Side-chain choices in a minibinder against a DUF4087 protein

The target is a DUF4087 domain-containing protein from Pseudomonadota: MIGRSVAAAAATLIFAAGVAMAQQPGSAQRCGWLDNPSPGNASLYDRDGEWTIAVQGGHQAKGDWPPPYKAGEWRKSGNGSYGYGCACMTVKVDAEEKNVIEIVSAKARPLAACRKDKALSEVEKTLR

The starting minibinder has 63 residues: GLAAFAPFFDEETRRQLRQTWRMVKIKLRYWERRSKRGATTEEAEAFIRALRFAARELDEALA

Co-folded model of the target and the binder:
């Protein structure tokens, strides 16, 4: 009786740890501000902070970005077409370096989608 | 420094400086994360110092 109860508890803890570890690798959807102020420099700001997509002389994510934006979904913050918009991206990341390794897919979102998110609304002030 | 010329900036100049400032800040954040982890060379550390200087100049000029 006692041995079975201990074995069941140990098995439960092992399963919980295994499930948590299985949720770390691979791709995940991340939604937030896609900021592209200049050629070859871009970041995705989500609820976990800034994820580097590209930096001149450094990291470069695989895949395509930005997604196509509709009129009014992109805010210019510099010359030309550079600026920022709201996006959801399916990405593989390096959490240690805070880099986007690969963009599997990306979808533009209305500005309101990021503006109504309390975790993201203050970030926009830094992007203007 | 650059801030001394700020009263003479037109709107196009301010826009270009803000774009440069945001580029500098993206680069600085990226390289500072790597520096904190010991993943930089002496050349990269010199670059970080230059980026910090540029960021300070731009912060003051755009304030």

The binder lays its second helix, where all the mutations fall, across a surface of strands and loops. There the target offers acidic residues (D35, E50, E96, E97), nonpolar footholds (P37, V55, L127) and a loop running from R75 to N79. All structures and changes in binding described here are computed, and none has been checked by experiment. Each mutant is made from the baseline, the best design so far, and compared with it.

What does R37Y do to the starting design, exchanging a positive charge for an aromatic ring?

Result: The mutation is predicted to be harmless, with no clear gain, so the baseline stays. Binder R37 forms salt bridges with target E96 and E97 and a hydrogen bond to the E96 backbone, whereas tyrosine only rests against E96. Those charge pairs may be dispensable, though new contacts from binder R18 and W31 could be compensating.

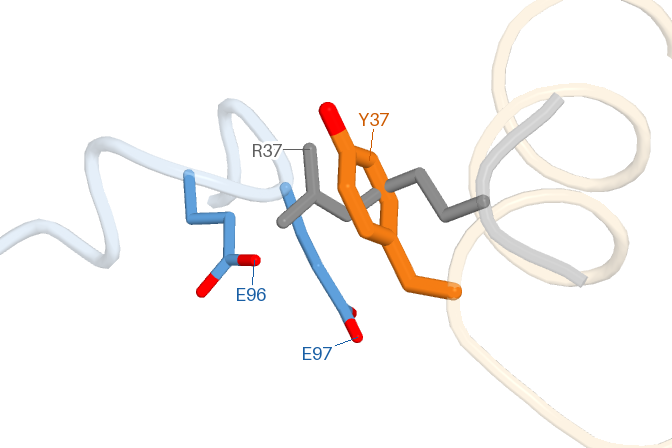
R37Y beside target E96 and E97, with the old side chain gray, the new one orange and target residues blue. In every panel, a dashed line is a polar contact in that particular model; some don't hold up in repeat predictions, and the text doesn't count them.

How does a charge reversal, R15E, fare?

Result: Computed binding goes up, and R15E joins the baseline. The arginine only grazes target G78 and N79, and the glutamate is similarly tentative at K76, S77 and G78. Binder Q19, however, gains a hydrogen bond to the backbone of target S77. A negative charge plausibly suits this target loop, which carries the basic R75 and K76.

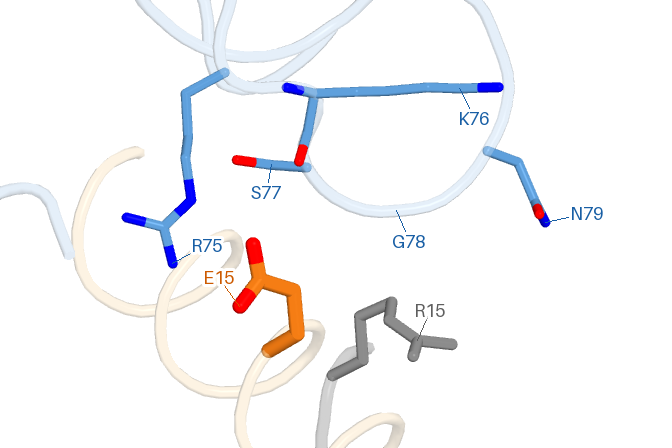
R15E alongside the target loop from R75 to N79.

What if an aromatic ring gives way to arginine, in Y30R?

Result: This is a large predicted loss. Binder Y30 nestles against target T52, V55, G58 and H59 and hydrogen-bonds to the H59 backbone. The mutant cannot be placed reliably on the target, so its contacts are unknown. A flexible, charged chain is probably a poor substitute for the flat ring.

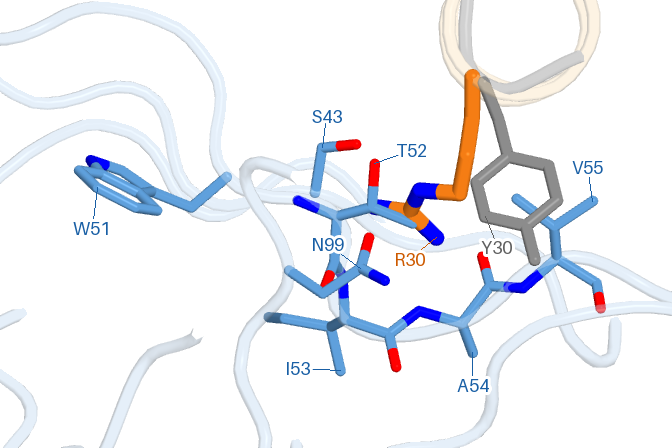
Y30R laid onto the baseline's pose, near target T52, A54, V55 and N99.

Does it matter if lysine becomes histidine, in K27H?

Result: Computed binding goes down sharply. Binder K27 lies along target N41 and V55 and hydrogen-bonds to Q56. Histidine keeps these neighbours but moves the hydrogen bond to N41. Farther off, binder Q19 and R22 lose their hydrogen bonds to target S77, suggesting that the ring disturbs how the helix sits.

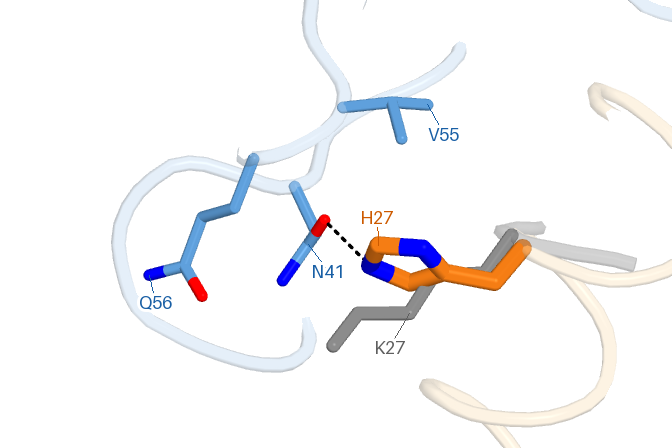
K27H with target N41, V55 and Q56.

What comes of reversing the charge at position 18, with R18E?

Result: The mutation is predicted to be very harmful. Binder R18 leans on target R128 and hydrogen-bonds to its backbone, while glutamate finds no lasting contact. Binder Q19 also loses its hold on target P37 and S77. Because R128 ends the target sequence shown, its terminal carboxylate may favor a positive neighbour and repel a negative one.

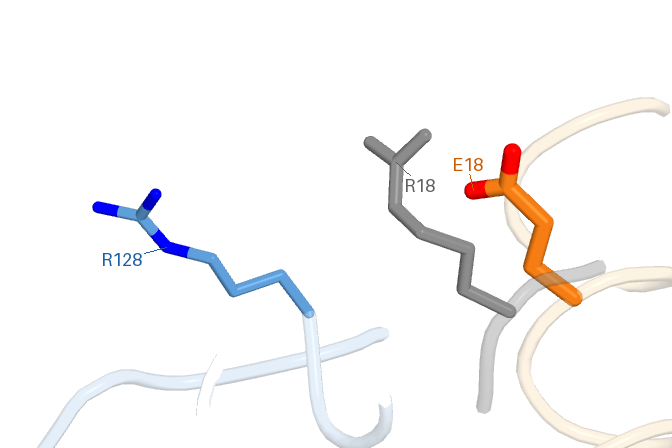
R18E next to target R128.

How much changes when Y30F removes just a hydroxyl group?

Result: Computed binding goes down a long way, and no dependable bound arrangement emerges. Phenylalanine retains the ring that meets target T52 and V55, but cannot make tyrosine's side-chain hydrogen bond to the backbone of target H59. Together with Y30R, this suggests that the position needs both the ring and its precisely placed hydroxyl.

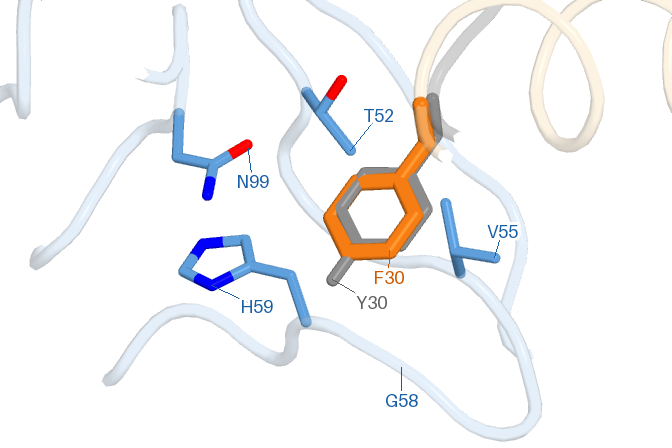
Y30F among target T52, V55, G58, H59 and N99.

And what of I26R, which replaces a branched hydrocarbon with a long, charged chain?

Result: A large loss is predicted. Binder I26 fits against target P37, A42 and S43, in the middle of the interface. The mutant's placement is too uncertain to interpret, but arginine would presumably crowd this spot and bury a charge there.

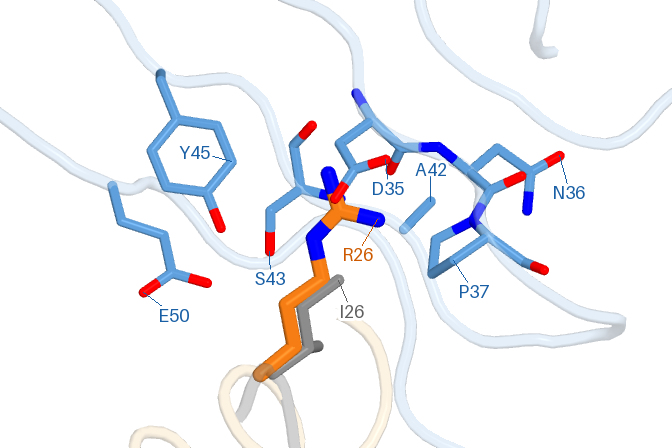
I26R superimposed on the baseline's pose, with target residues including P37, A42 and S43.

What happens when R29M keeps a long side chain but removes its charge?

Result: R29M is predicted to be strongly harmful. Binder R29 makes a salt bridge with target E50 and a hydrogen bond to target Y45. The mutant yields no trustworthy model of the complex, perhaps because methionine mimics arginine's stem while lacking the polar tip that makes those bonds.

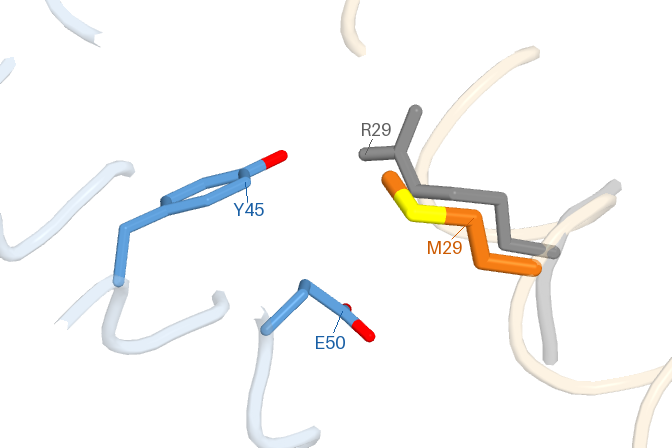
R29M facing target Y45 and E50.

How does position 27 respond to tyrosine, in K27Y?

Result: The predicted loss is large. The binder's lysine meets target N41, V55 and Q56, but with tyrosine the binding geometry is left unresolved. Since histidine also fares badly, a slender, flexible chain may fit here better than a ring.

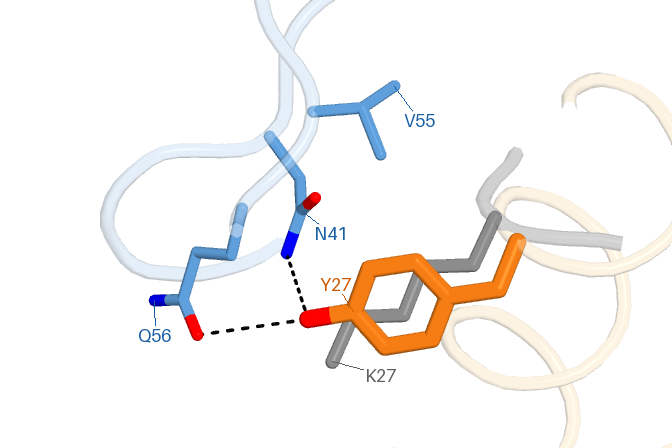
K27Y near target N41, V55 and Q56.

What follows when Q19G removes a side chain altogether?

Result: The mutation is predicted to be helpful, and the baseline now carries R15E and Q19G. Binder Q19 hydrogen-bonds to the backbones of target P37 and S77, which glycine merely brushes. Binder M23 gains contact with target N41, while binder K27 loses that contact and binder R37 parts from target E96. The contacts do not readily explain the gain. One possibility is that the extra room lets the helix settle more comfortably.

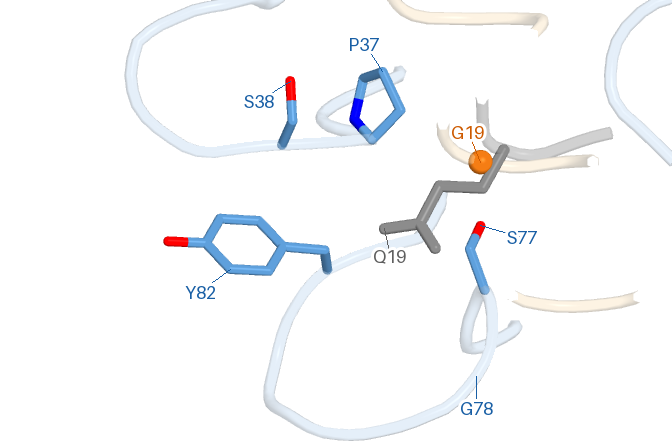
Q19G with target P37, S38, S77, G78 and Y82.

Where does K27M, a flexible but uncharged replacement, leave the design?

Result: Computed binding goes down. In this baseline the lysine rests on target V55, and methionine does the same. Binder R33 loses its salt bridge with target E50, but that also happens harmlessly in R37Y, so the contacts leave the loss unexplained. All the replacements tried at position 27 give up lysine's charged amine, which may matter as well as shape.

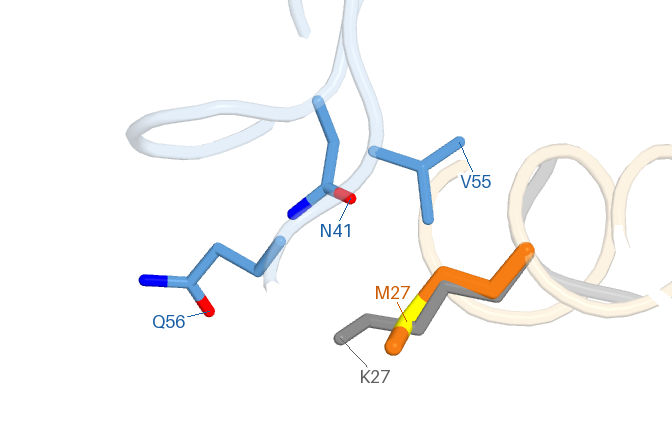
K27M beside target N41, V55 and Q56.

What is the effect of Q16V, from polar glutamine to compact valine?

Result: Computed binding holds about level, and the baseline keeps Q16. The glutamine skims target S77 and N79, and valine skims G78 and N79. Binder K27 regains a hydrogen bond to target Q56 without evident benefit. Position 16 seems too lightly engaged for the swap to matter.

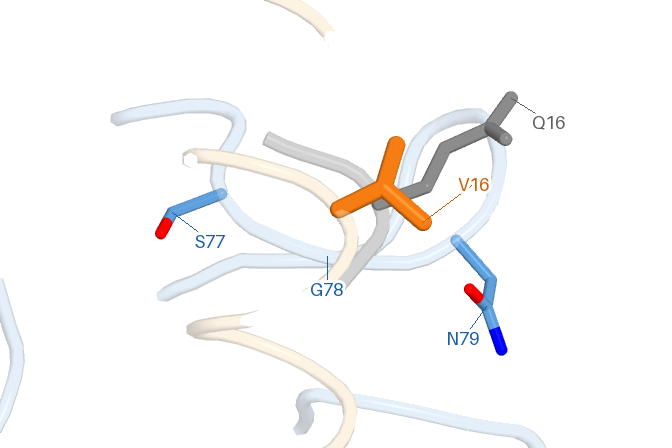
Q16V alongside target S77, G78 and N79.

What about trading one positive residue for another, in R37K?

Result: The exchange is predicted to be harmless, and the baseline is unchanged. Lysine preserves the arginine's salt bridge with target E97 and adds a hydrogen bond to the backbone of target E96, while binder R33 loses its bridge to target E50. With tyrosine also tolerated, position 37 looks permissive.

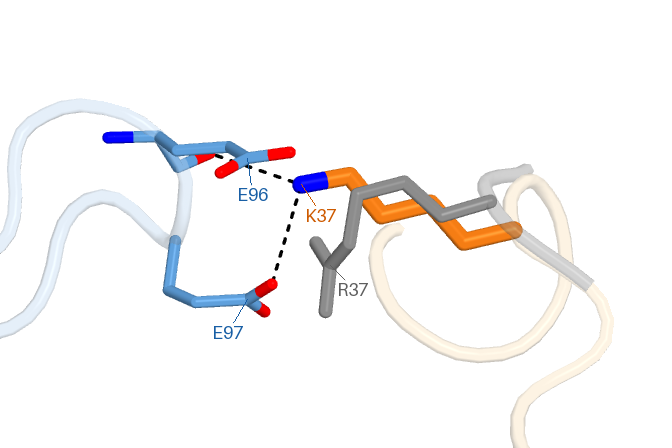
R37K facing target E96 and E97.

Does E12S, from an acid to a small neutral residue, make a difference?

Result: Neither a gain nor a loss is predicted, so E12 stays. Binder E12 hydrogen-bonds to target N79, and serine has no persistent partner. A bond at the rim of an interface may be worth little, since water can readily replace it.

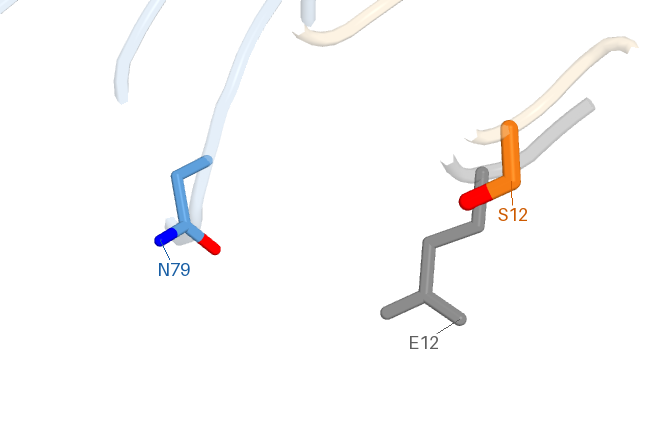
E12S near target N79.

How does the design take an aromatic ring at position 22, in R22Y?

Result: Computed binding goes down steeply. Binder R22 sits against target D35, P37 and L127, forming a salt bridge with D35 and hydrogen bonds to target S77 and the L127 backbone. No convincing bound structure is obtained for the mutant. Tyrosine probably cannot reproduce a network that relies on arginine's charge and fan of hydrogen-bond donors.

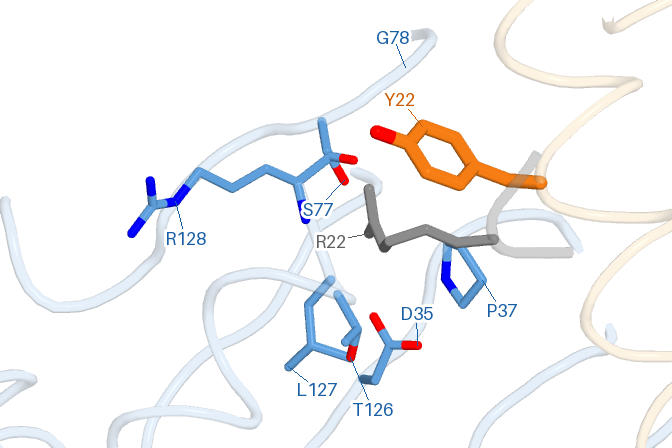
R22Y amid target residues including D35, P37, S77 and L127.

What does leucine, a good helix former, bring in R29L?

Result: It brings a large predicted loss, with the binder's position on the target left in doubt. Like methionine, leucine cannot supply the arginine's bonds to target Y45 and E50. The two mutants together suggest that nonpolar bulk is not enough here.

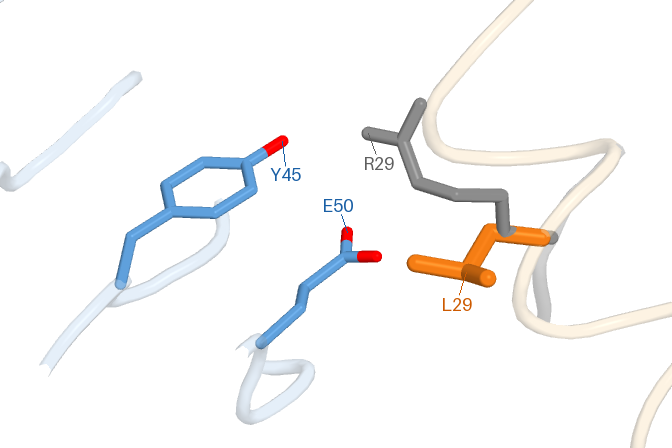
R29L overlaid on the baseline's pose, with target Y45 and E50.

What happens when tryptophan becomes arginine, in W21R?

Result: This is a predicted gain, and W21R enters the baseline. Binder W21 lies against target T126, whereas arginine hydrogen-bonds to the backbone of target R128. Binder R37 also recovers its salt bridge with target E96. As with R18E, a reasonable inference is that the end of the target chain prefers positively charged hydrogen-bond donors.

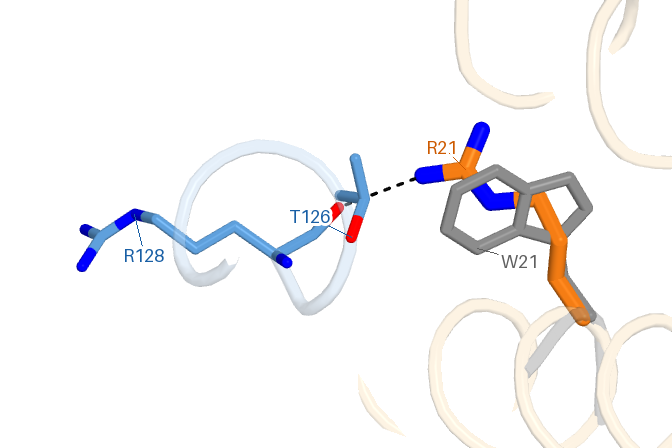
W21R with target T126 and R128.

How does histidine do at position 16, in Q16H?

Result: The mutation is predicted to be harmless but is not carried forward. Binder Q16 now touches target G78, and histidine reaches both G78 and N79. A salt bridge that this baseline makes between binder E15 and target R75 disappears at no clear net cost. As with valine, the position appears tolerant.

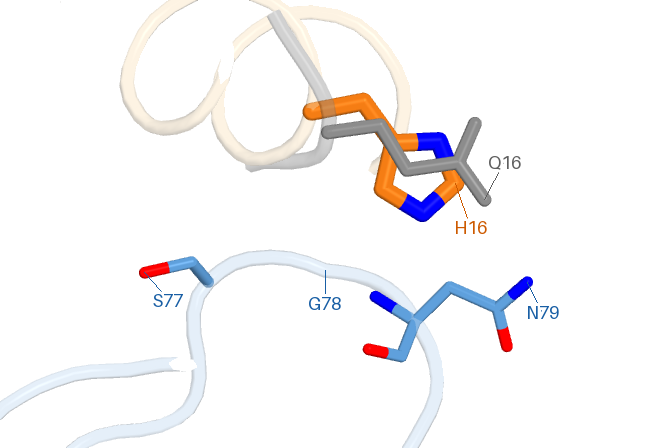
Q16H beside target S77, G78 and N79.

What does R22D do, putting a short acid in place of a long base?

Result: The change is predicted to be severely harmful. Aspartate still touches target P37, but gives up the arginine's bonds to target D35, S77 and L127 and sets a negative charge close to D35. Binder E15 also loses its bridge to target R75. Repulsion probably adds to the damage, though R22Y suggests that losing arginine is costly in itself.

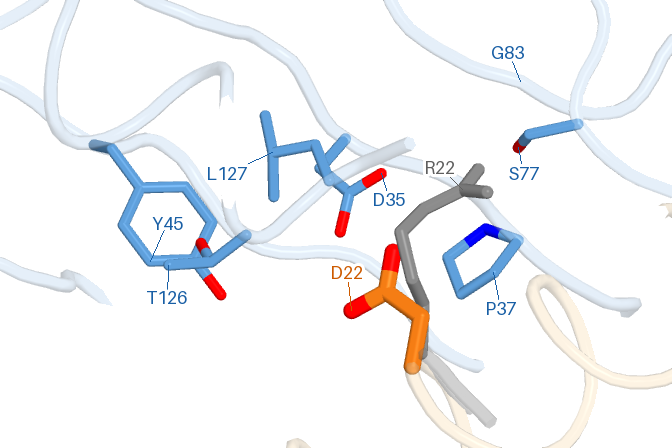
R22D with target residues including D35, P37, S77 and L127.

The best design overall carries R15E, Q19G and W21R, and its predicted binding is far better than that of the start: GLAAFAPFFDEETREQLRGTRRMVKIKLRYWERRSKRGATTEEAEAFIRALRFAARELDEALA

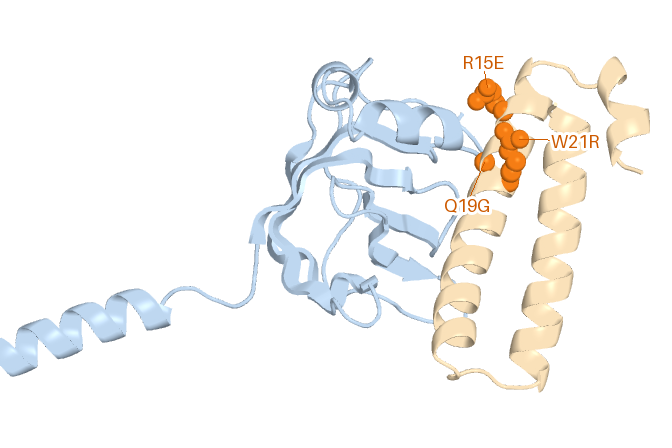
The whole final complex, with the target pale blue, the binder pale orange and the side chains changed by R15E, Q19G and W21R marked as orange spheres.

What, then, does this target want from a binder? The predictions favor a helix anchored by R22 at target D35, nonpolar I26 against target P37 and A42, R29 at target Y45 and E50, and Y30 with its hydroxyl available to the backbone of target H59. Lysine is preferred at binder position 27, beside target V55. Binder M23, R33 and R34 also line the modelled interface, but no mutant tests their importance.

Around that core, the predictions favor arginines at binder positions 18 and 21 near target R128, glutamate at 15 near target R75, and glycine over glutamine at 19. Binder positions 12, 16 and 37 accept the substitutions tried. The changes to avoid, by the same predictions, are acids at 18 or 22, tyrosine at 22, a long charged chain at 26, rings or methionine at 27, nonpolar residues at 29, and even the small step from tyrosine to phenylalanine at 30.